Side-chain swaps in a minibinder against a DUF3783 protein

A methionine on a β-strand lay at the heart of this binding site, offering its backbone for strand pairing and its side chain for hydrophobic packing. It belonged to the target, a DUF3783 domain-containing protein from Candidatus Epulonipiscium sp., which was paired with a 94-residue minibinder. All structures and effects described here came from computation, not from experiment.

Target sequence: MTFQKVDPMNNRPSEDPKVLLIYGYTNGELDSLISFLNMHNHEYILVSSEQTGLTLEELITQKSVQQDPVPIPLQRTIVISGYSQQELHMFLQNLKTLNVHRPIMATVTPTSKKWAFGNLVKELMLEHAQMSKQHPSLKKNN

Starting binder: MSAFLERLERYLERQIRRAAEAGELSPAEAADGYAAADAVRDYFDDPDYPNSPGDDPFPFIIHEGRDSDGVLTITPYFDDDLFQFDINLDAVAQ

Predicted starting complex, target first:
């Protein structure tokens, strides 16, 4: 196991295209997020529910591929491709000032780029539920 | 707090302690590690996450997914810093 503090001055770029995959934000909340992304010159792709069957690689390279969608709930998600550690740090530092609901966040990695987007979202939701223990009493306390 | 989350917290703390005892972390780095581990616990113990309100001054956690060896990497953003933990989920679940 490794623990480390990520170097905010490391600006070494990834080989992957620099782009954000955005899913699950709607209406005015989406408008706010898009305005924020444009203000900070972030490139993004809005992933539709019809595209959840595409892999991260297909989405970030914008391949014209038809795949049956993976059925998932409308879960706020941001998948980050191609950012250096410095760029990621700056993005999160700025994002925390934006008043939108917190997304599930992930990066594109050599492993994750092969996953269908909807399968990645399902796995992240299951990991979160496992860690938080989706206990019936916790859900009832809402 | 879930039993799994309690095991995860102890797992993270144990790995930080081992690294500090091996001289791989300064005392300040180890203190940062323990604070980040506390933030991870609080993050997952929050019943409203991931869809919690945006005005909460909270950490983001970035999931880098499992590698081919089954190691999960998570990167909490806490107190304006990023921290990275590599987690063997099978070892946590034992």

In the starting model, binder His63 paired its backbone with target Met105, that central methionine, and with target Thr107. Binder Phe60 and Ile62 covered the neighbouring hydrophobic patch, while the binder's third strand ran along the target's N-terminus. Every swap was made in the binder, and each mutant was compared with the parent sequence, meaning the best design up to that point.

The first mutant, Leu72→Ser, replaced a second-strand leucine that rested against target Glu127. Predicted affinity was about the same. The serine hydrogen-bonded to that glutamate while binder Arg66 lost its salt bridge to it, perhaps an even trade. The swap was not kept.

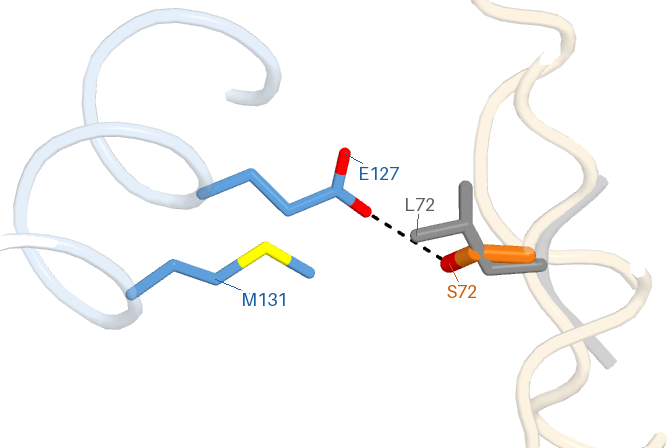
Leu72→Ser beside target Glu127 and Met131, with the old side chain gray, the new one orange and target residues blue. Each close-up shows one of several predicted models, with close polar atoms joined by dashes; only those that persist from model to model count as bonds in the text.

Tyr11→Phe removed the hydroxyl from a first-helix residue that only grazed target Met1. The modelled interaction hardly changed, and tyrosine stayed. Phenylalanine made no lasting target contact, which suggested a peripheral position.

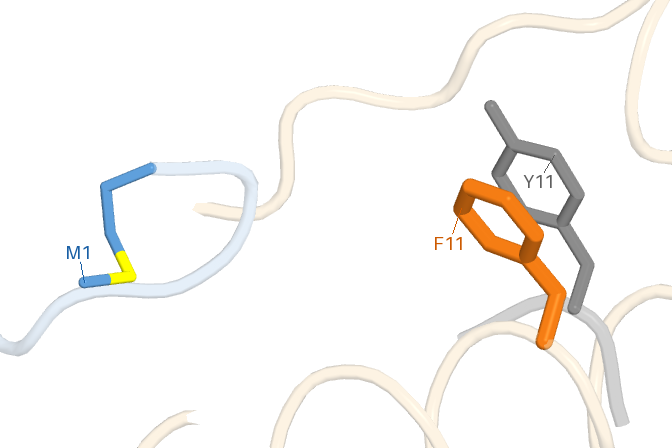
Tyr11→Phe near target Met1.

Tyr77→Asn put a small amide in place of a second-strand ring that lay against target Leu92. Predicted affinity was higher, and this mutant became the parent sequence. The asparagine merely brushed target Lys96, but the backbones of binder Tyr43 and Asp46 gained hydrogen bonds to target His128, and binder His63 gained one to target Glu127. A few other contacts disappeared, so the benefit may have come from a wider resettling of the interface.

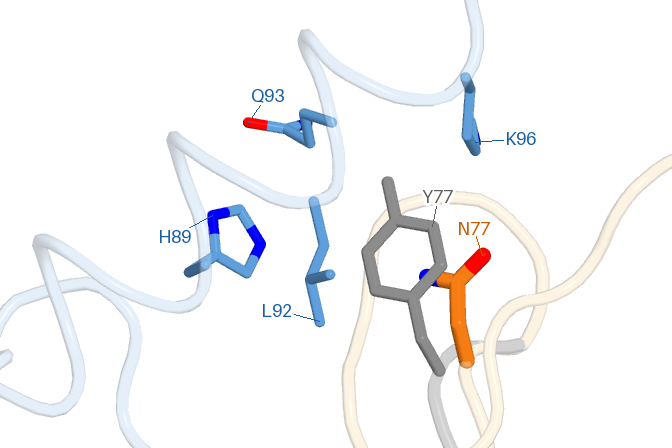
Tyr77→Asn with target His89, Leu92, Gln93 and Lys96.

Three loop swaps came together in Pro50→Phe, Gly54→Leu and Gly65→Leu. The proline had touched target Ile104 and His128, Gly54 had shared a backbone hydrogen bond with target Val100, and Gly65 had scarcely reached target Leu124 and Glu127. The modelled interaction got stronger, and all three were carried forward.

Binder Phe50 kept the proline's partners and added target Gln75 and Pro103. Binder Leu54 retained the backbone bond and leaned on target Arg102, while binder Leu65 settled against target Thr111, Ser112, Trp115, Leu120 and Glu123. The larger nonpolar side chains probably buried surface that had been left open, although no single swap could be given the credit.

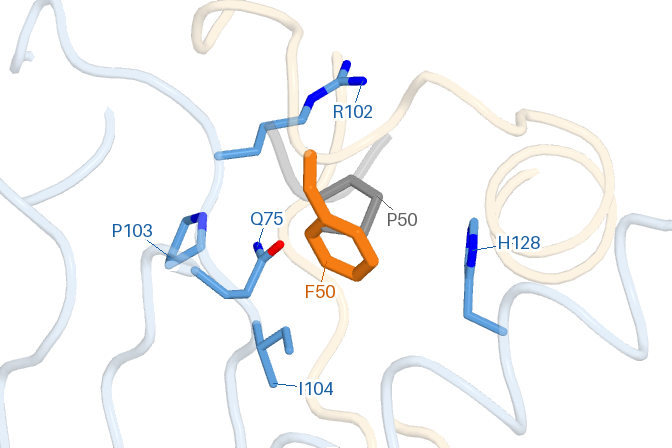
Pro50→Phe with target Gln75, Arg102, Pro103, Ile104 and His128.

The next mutant combined Asp56→Pro, Glu64→Pro and Asp79→Gly, all in loops. Asp56 had formed a salt bridge with target Lys96, Glu64 had hydrogen-bonded to both the backbone and side chain of target Thr107, and Asp79 had no stable partner. Predicted affinity stayed level, and the parent sequence was retained. Pro56 lay against target Lys96 and the Gly79 backbone bonded to it, while Pro64 only skimmed the target strand. Gains and losses may have cancelled.

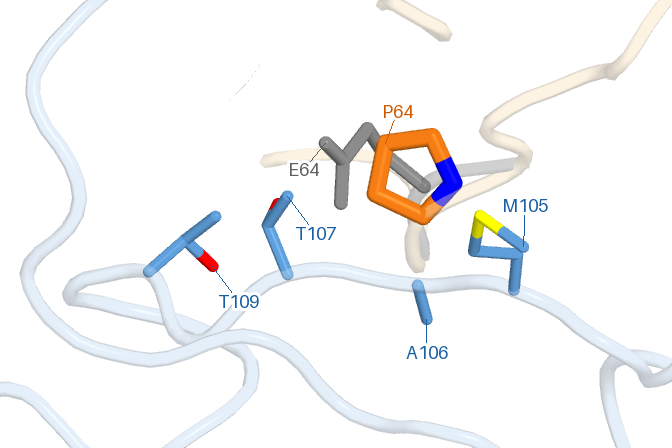
Glu64→Pro beside target Met105, Ala106, Thr107 and Thr109.

Glu64→Pro appeared again with two other loop swaps, Phe58→Asp and Ser68→Glu. Glu64 had held target Thr107, Phe58 had rested on target Arg102, and Ser68 had grazed target Thr111. There was no real shift in the modelled interaction, and nothing was adopted. All three new residues made only glancing contacts. Proline had thus been tolerated at binder position 64 in two different combinations.

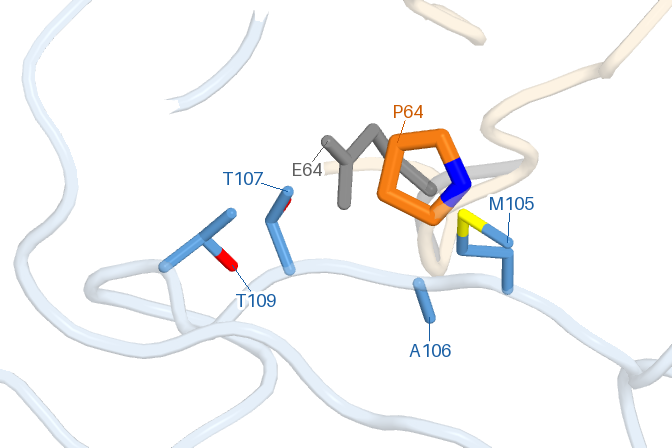
Glu64→Pro in this mutant, with target Met105, Ala106, Thr107 and Thr109.

Asp79→Gly was then made alone, removing a loop carboxylate with no regular target partner. It left predicted affinity essentially unchanged and was not kept. The glycine backbone hydrogen-bonded to target Gln93 and Lys96, but such bonds compete with water and may have added little.

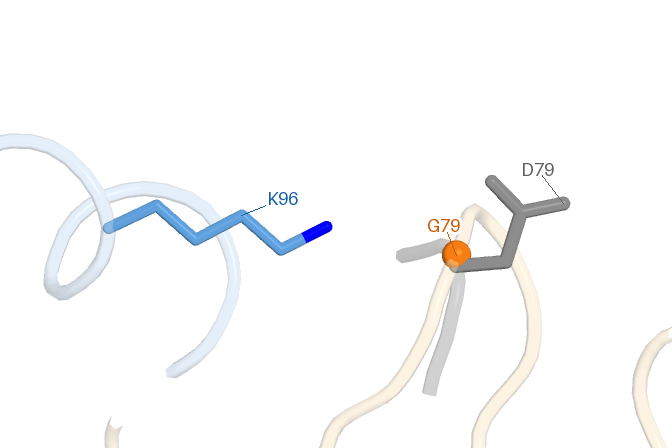
Asp79→Gly near target Lys96.

Ser2→Trp, Asp45→His and Phe50→Lys followed. The serine and aspartate had lightly touched the target's C-terminal region, and the phenylalanine had covered target Gln75, Pro103, Ile104 and His128. Predicted affinity was much lower, and the mutant was dropped. Of those four partners, Lys50 kept only Gln75. Trp2 reached target His135, His45 found no partner, and binder backbone bonds to target His128 and Ser132 vanished. Exchanging a well-packed ring for a charge was a likely cause, though it was not tested alone.

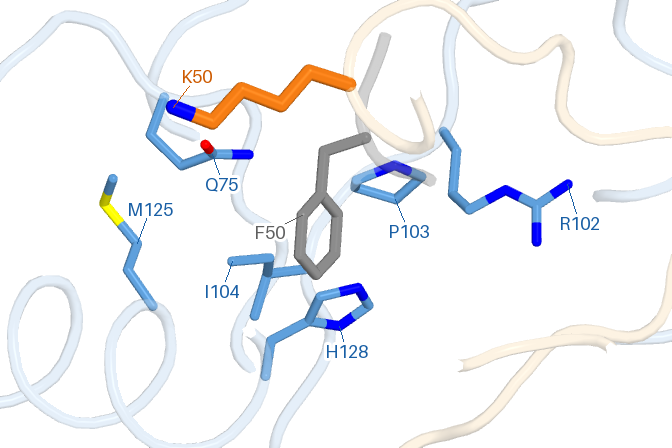
Phe50→Lys with target Gln75, Arg102, Pro103, Ile104, Met125 and His128.

Another set of loop swaps comprised Tyr49→Asp, Leu65→Thr and Arg66→Asn. The tyrosine had lain on target Arg102, the leucine had occupied the patch around target Trp115 and Leu120, and the arginine had paired with target Glu127. The modelled interaction got far weaker, so the parent sequence stood. Asp49 gained a salt bridge to target Arg102, but Thr65 hardly reached its patch and Asn66 lost contact. The shorter polar residues at 65 and 66 probably gave up more than the new ion pair returned.

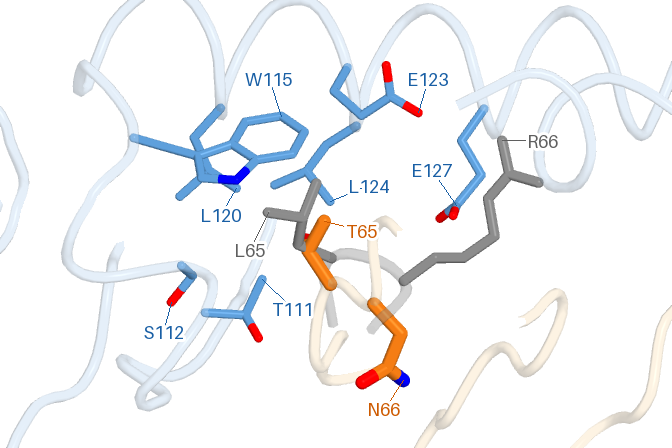
Leu65→Thr and Arg66→Asn with target residues including Trp115, Leu120, Glu123 and Glu127.

Met1→Tyr, Ser52→Trp and Ile62→Ser were made together. Binder Met1 and Ser52 had bonded through their backbones to target His135 and Arg102, respectively, while Ile62, on the first strand, had nestled against target Leu88, Met105 and Ala106. Predicted affinity fell sharply, and the swaps were discarded. Tyr1 had no steady partner, Trp52 preserved the serine's contacts, and Ser62 only brushed target Met105. The loss of central hydrophobic packing seemed the most plausible explanation.

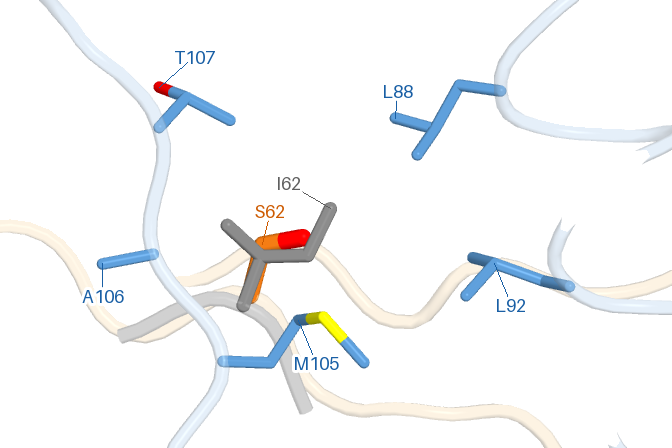
Ile62→Ser with target Leu88, Leu92, Met105, Ala106 and Thr107.

Next came Asp46→Met, Glu64→Arg and Asp81→Glu. Asp46 had made a backbone bond to target His128, Glu64 had gripped target Thr107, and Asp81, on the third strand, had formed a salt bridge with target Lys5. A much weaker modelled interaction ruled this mutant out. Met46 and Glu81 preserved the old contacts, whereas Arg64 left target Thr107 for Thr109. Suspicion therefore fell mainly on the charge reversal at position 64.

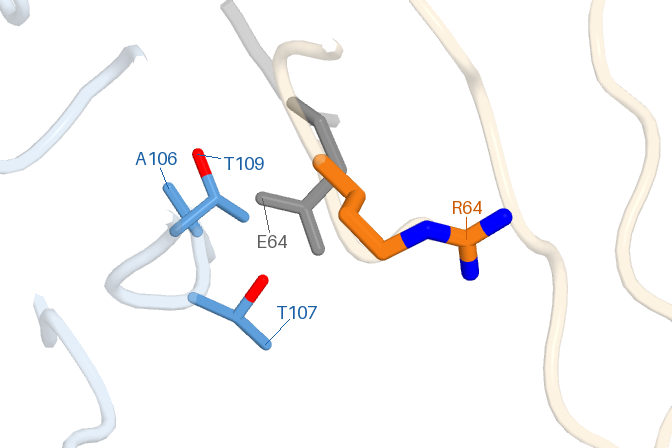
Glu64→Arg beside target Ala106, Thr107 and Thr109.

Ile16→Glu and Glu29→Asp, in the first two helices, were combined with Arg66→His. The isoleucine had contacted target Phe3, the glutamate had grazed target Lys5, and the arginine had paired with target Glu127. Predicted affinity was far lower, and none was kept. Neither new acid held the target, and His66 just reached target Thr111. Lost packing and the lost salt bridge could both have contributed, although that bridge had disappeared without cost in the Leu72→Ser mutant.

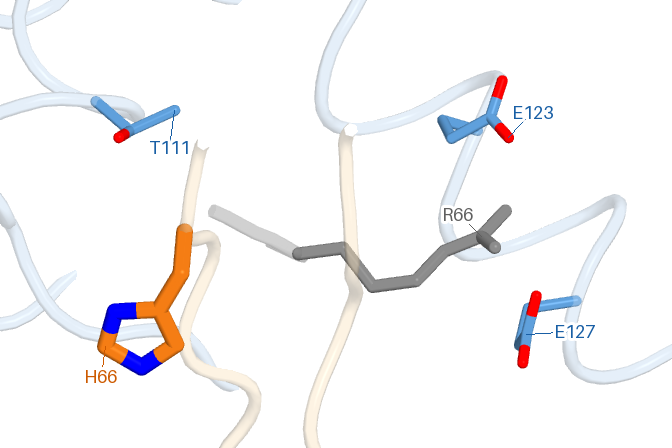
Arg66→His with target Thr111, Glu123 and Glu127.

Phe44→Met changed a second-helix residue that lay against target His128 and Met131 and shared a backbone hydrogen bond with target Ser132. This single swap made the modelled interaction much weaker and was rejected. The methionine retained only the contact with target Met131. Its flexible chain may have seated the helix less firmly than the ring had.

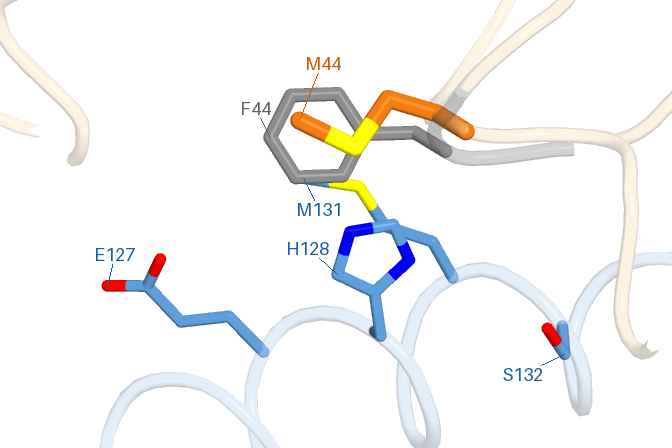
Phe44→Met with target Glu127, His128, Met131 and Ser132.

The same ring was replaced in Phe44→Leu, accompanied by Met1→Leu and Leu25→Ile. Binder Met1 had bonded to target His135, and binder Leu25 had touched target Phe3. Predicted affinity was comparable to that of the parent sequence, which remained in place. Leu1 lost its contact and Ile25 kept its own. Like methionine, Leu44 touched target Met131 and missed His128, but it preserved the backbone bond to target Ser132. Helix seating might therefore have mattered more than aromaticity, unless the companion swaps compensated.

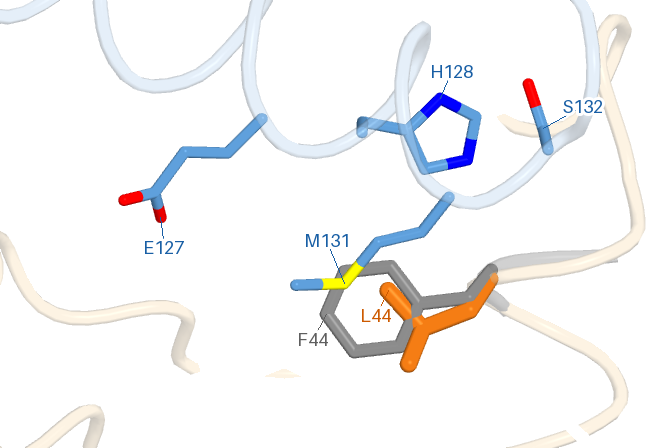
Phe44→Leu with target Glu127, His128, Met131 and Ser132.

Arg18→Met removed a first-helix charge that had no persistent target contact. Predicted affinity was lower, so arginine stayed. The methionine did not engage the target either, and the small hydrogen-bond changes elsewhere did not clearly explain the result.

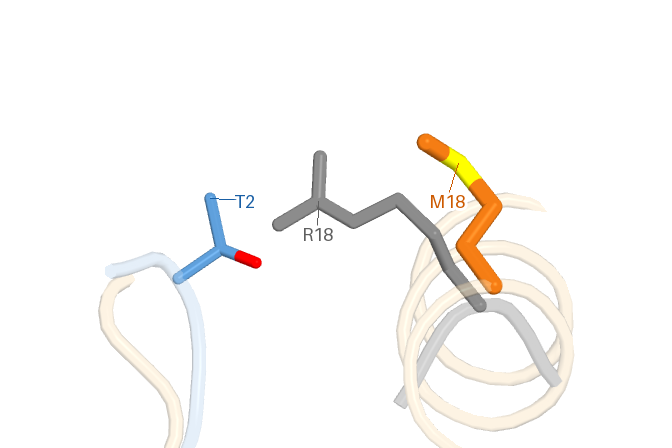
Arg18→Met with target Thr2.

Glu64→Met, made alone, replaced the loop glutamate that hydrogen-bonded to target Thr107. The modelled interaction got far weaker, and the swap was set aside. Methionine only skimmed target Thr107 and Thr109. Lost hydrogen bonds could not be the whole reason, because both proline mutants had lacked them too. Possibly glutamate steadied this loop through bonding and proline through rigidity, while methionine and arginine did neither.

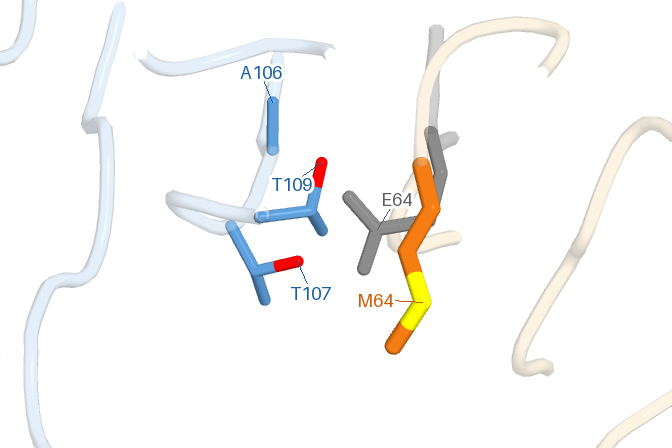
Glu64→Met beside target Ala106, Thr107 and Thr109.

Phe60→Glu, His63→Thr and Gln84→Arg altered the binder's strands. Phe60 had covered target Leu92, Leu95, Lys96 and Met105. His63 had paired with target Met105 and touched target Leu124 and Glu127, and Gln84 had paired with target Gln4. Predicted affinity barely moved, leaving the parent sequence unchanged. Glu60 lost both leucines, but Thr63 added hydrogen bonds to the backbone of target Met105 and Thr107, and Arg84 kept its pairing while also lying against target Gln4. Better strand pairing may have offset the lost packing.

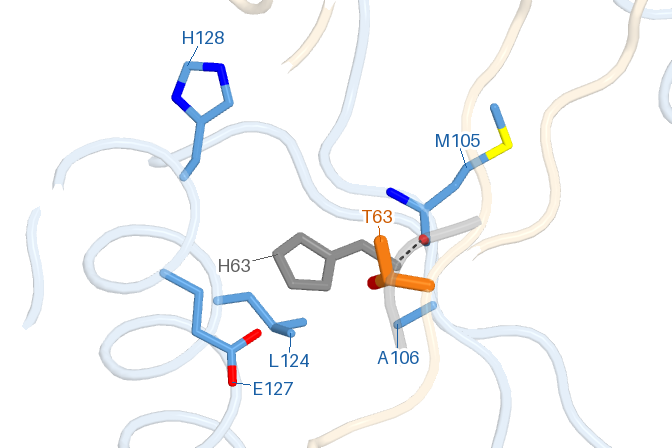
His63→Thr with target Met105, Ala106, Leu124, Glu127 and His128.

The best design overall carried Tyr77→Asn, Pro50→Phe, Gly54→Leu and Gly65→Leu. Its predicted affinity was much higher than that of the starting binder, and its interface was modelled with confidence.

Final binder: MSAFLERLERYLERQIRRAAEAGELSPAEAADGYAAADAVRDYFDDPDYFNSPLDDPFPFIIHELRDSDGVLTITPNFDDDLFQFDINLDAVAQ

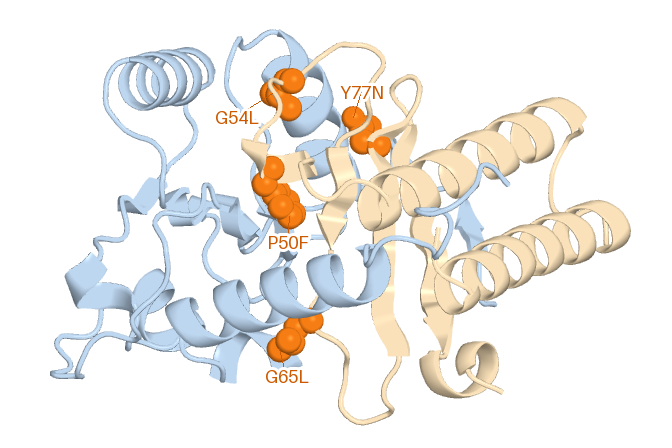
The final complex, with the target pale blue, the binder pale orange and the side chains that differ from the start as orange spheres.

For this target, the predictions favored a binder that paired its backbone with the target's Met105 strand and N-terminus and covered the surrounding patches with sizeable nonpolar side chains. Binder Ile62 served target Leu88 and Met105, binder Phe50 served target Pro103, Ile104 and His128, and binder Leu65 served target Trp115 and Leu120. Binder Ile16 covered target Phe3. Mutants with polar or charged residues at these four positions fared much worse, though each carried other swaps too.

Single swaps gave the firmest guidance. The predictions favored asparagine over tyrosine at binder position 77 and disfavored methionine at 18, 44 and 64. Position 44 suited phenylalanine, or apparently leucine, against the target's C-terminal helix. Position 64 suited a glutamate bonded to target Thr107, with proline tolerated in combination and arginine best avoided. Extra hydrogen bonds from positions 72 and 79 brought no predicted gain.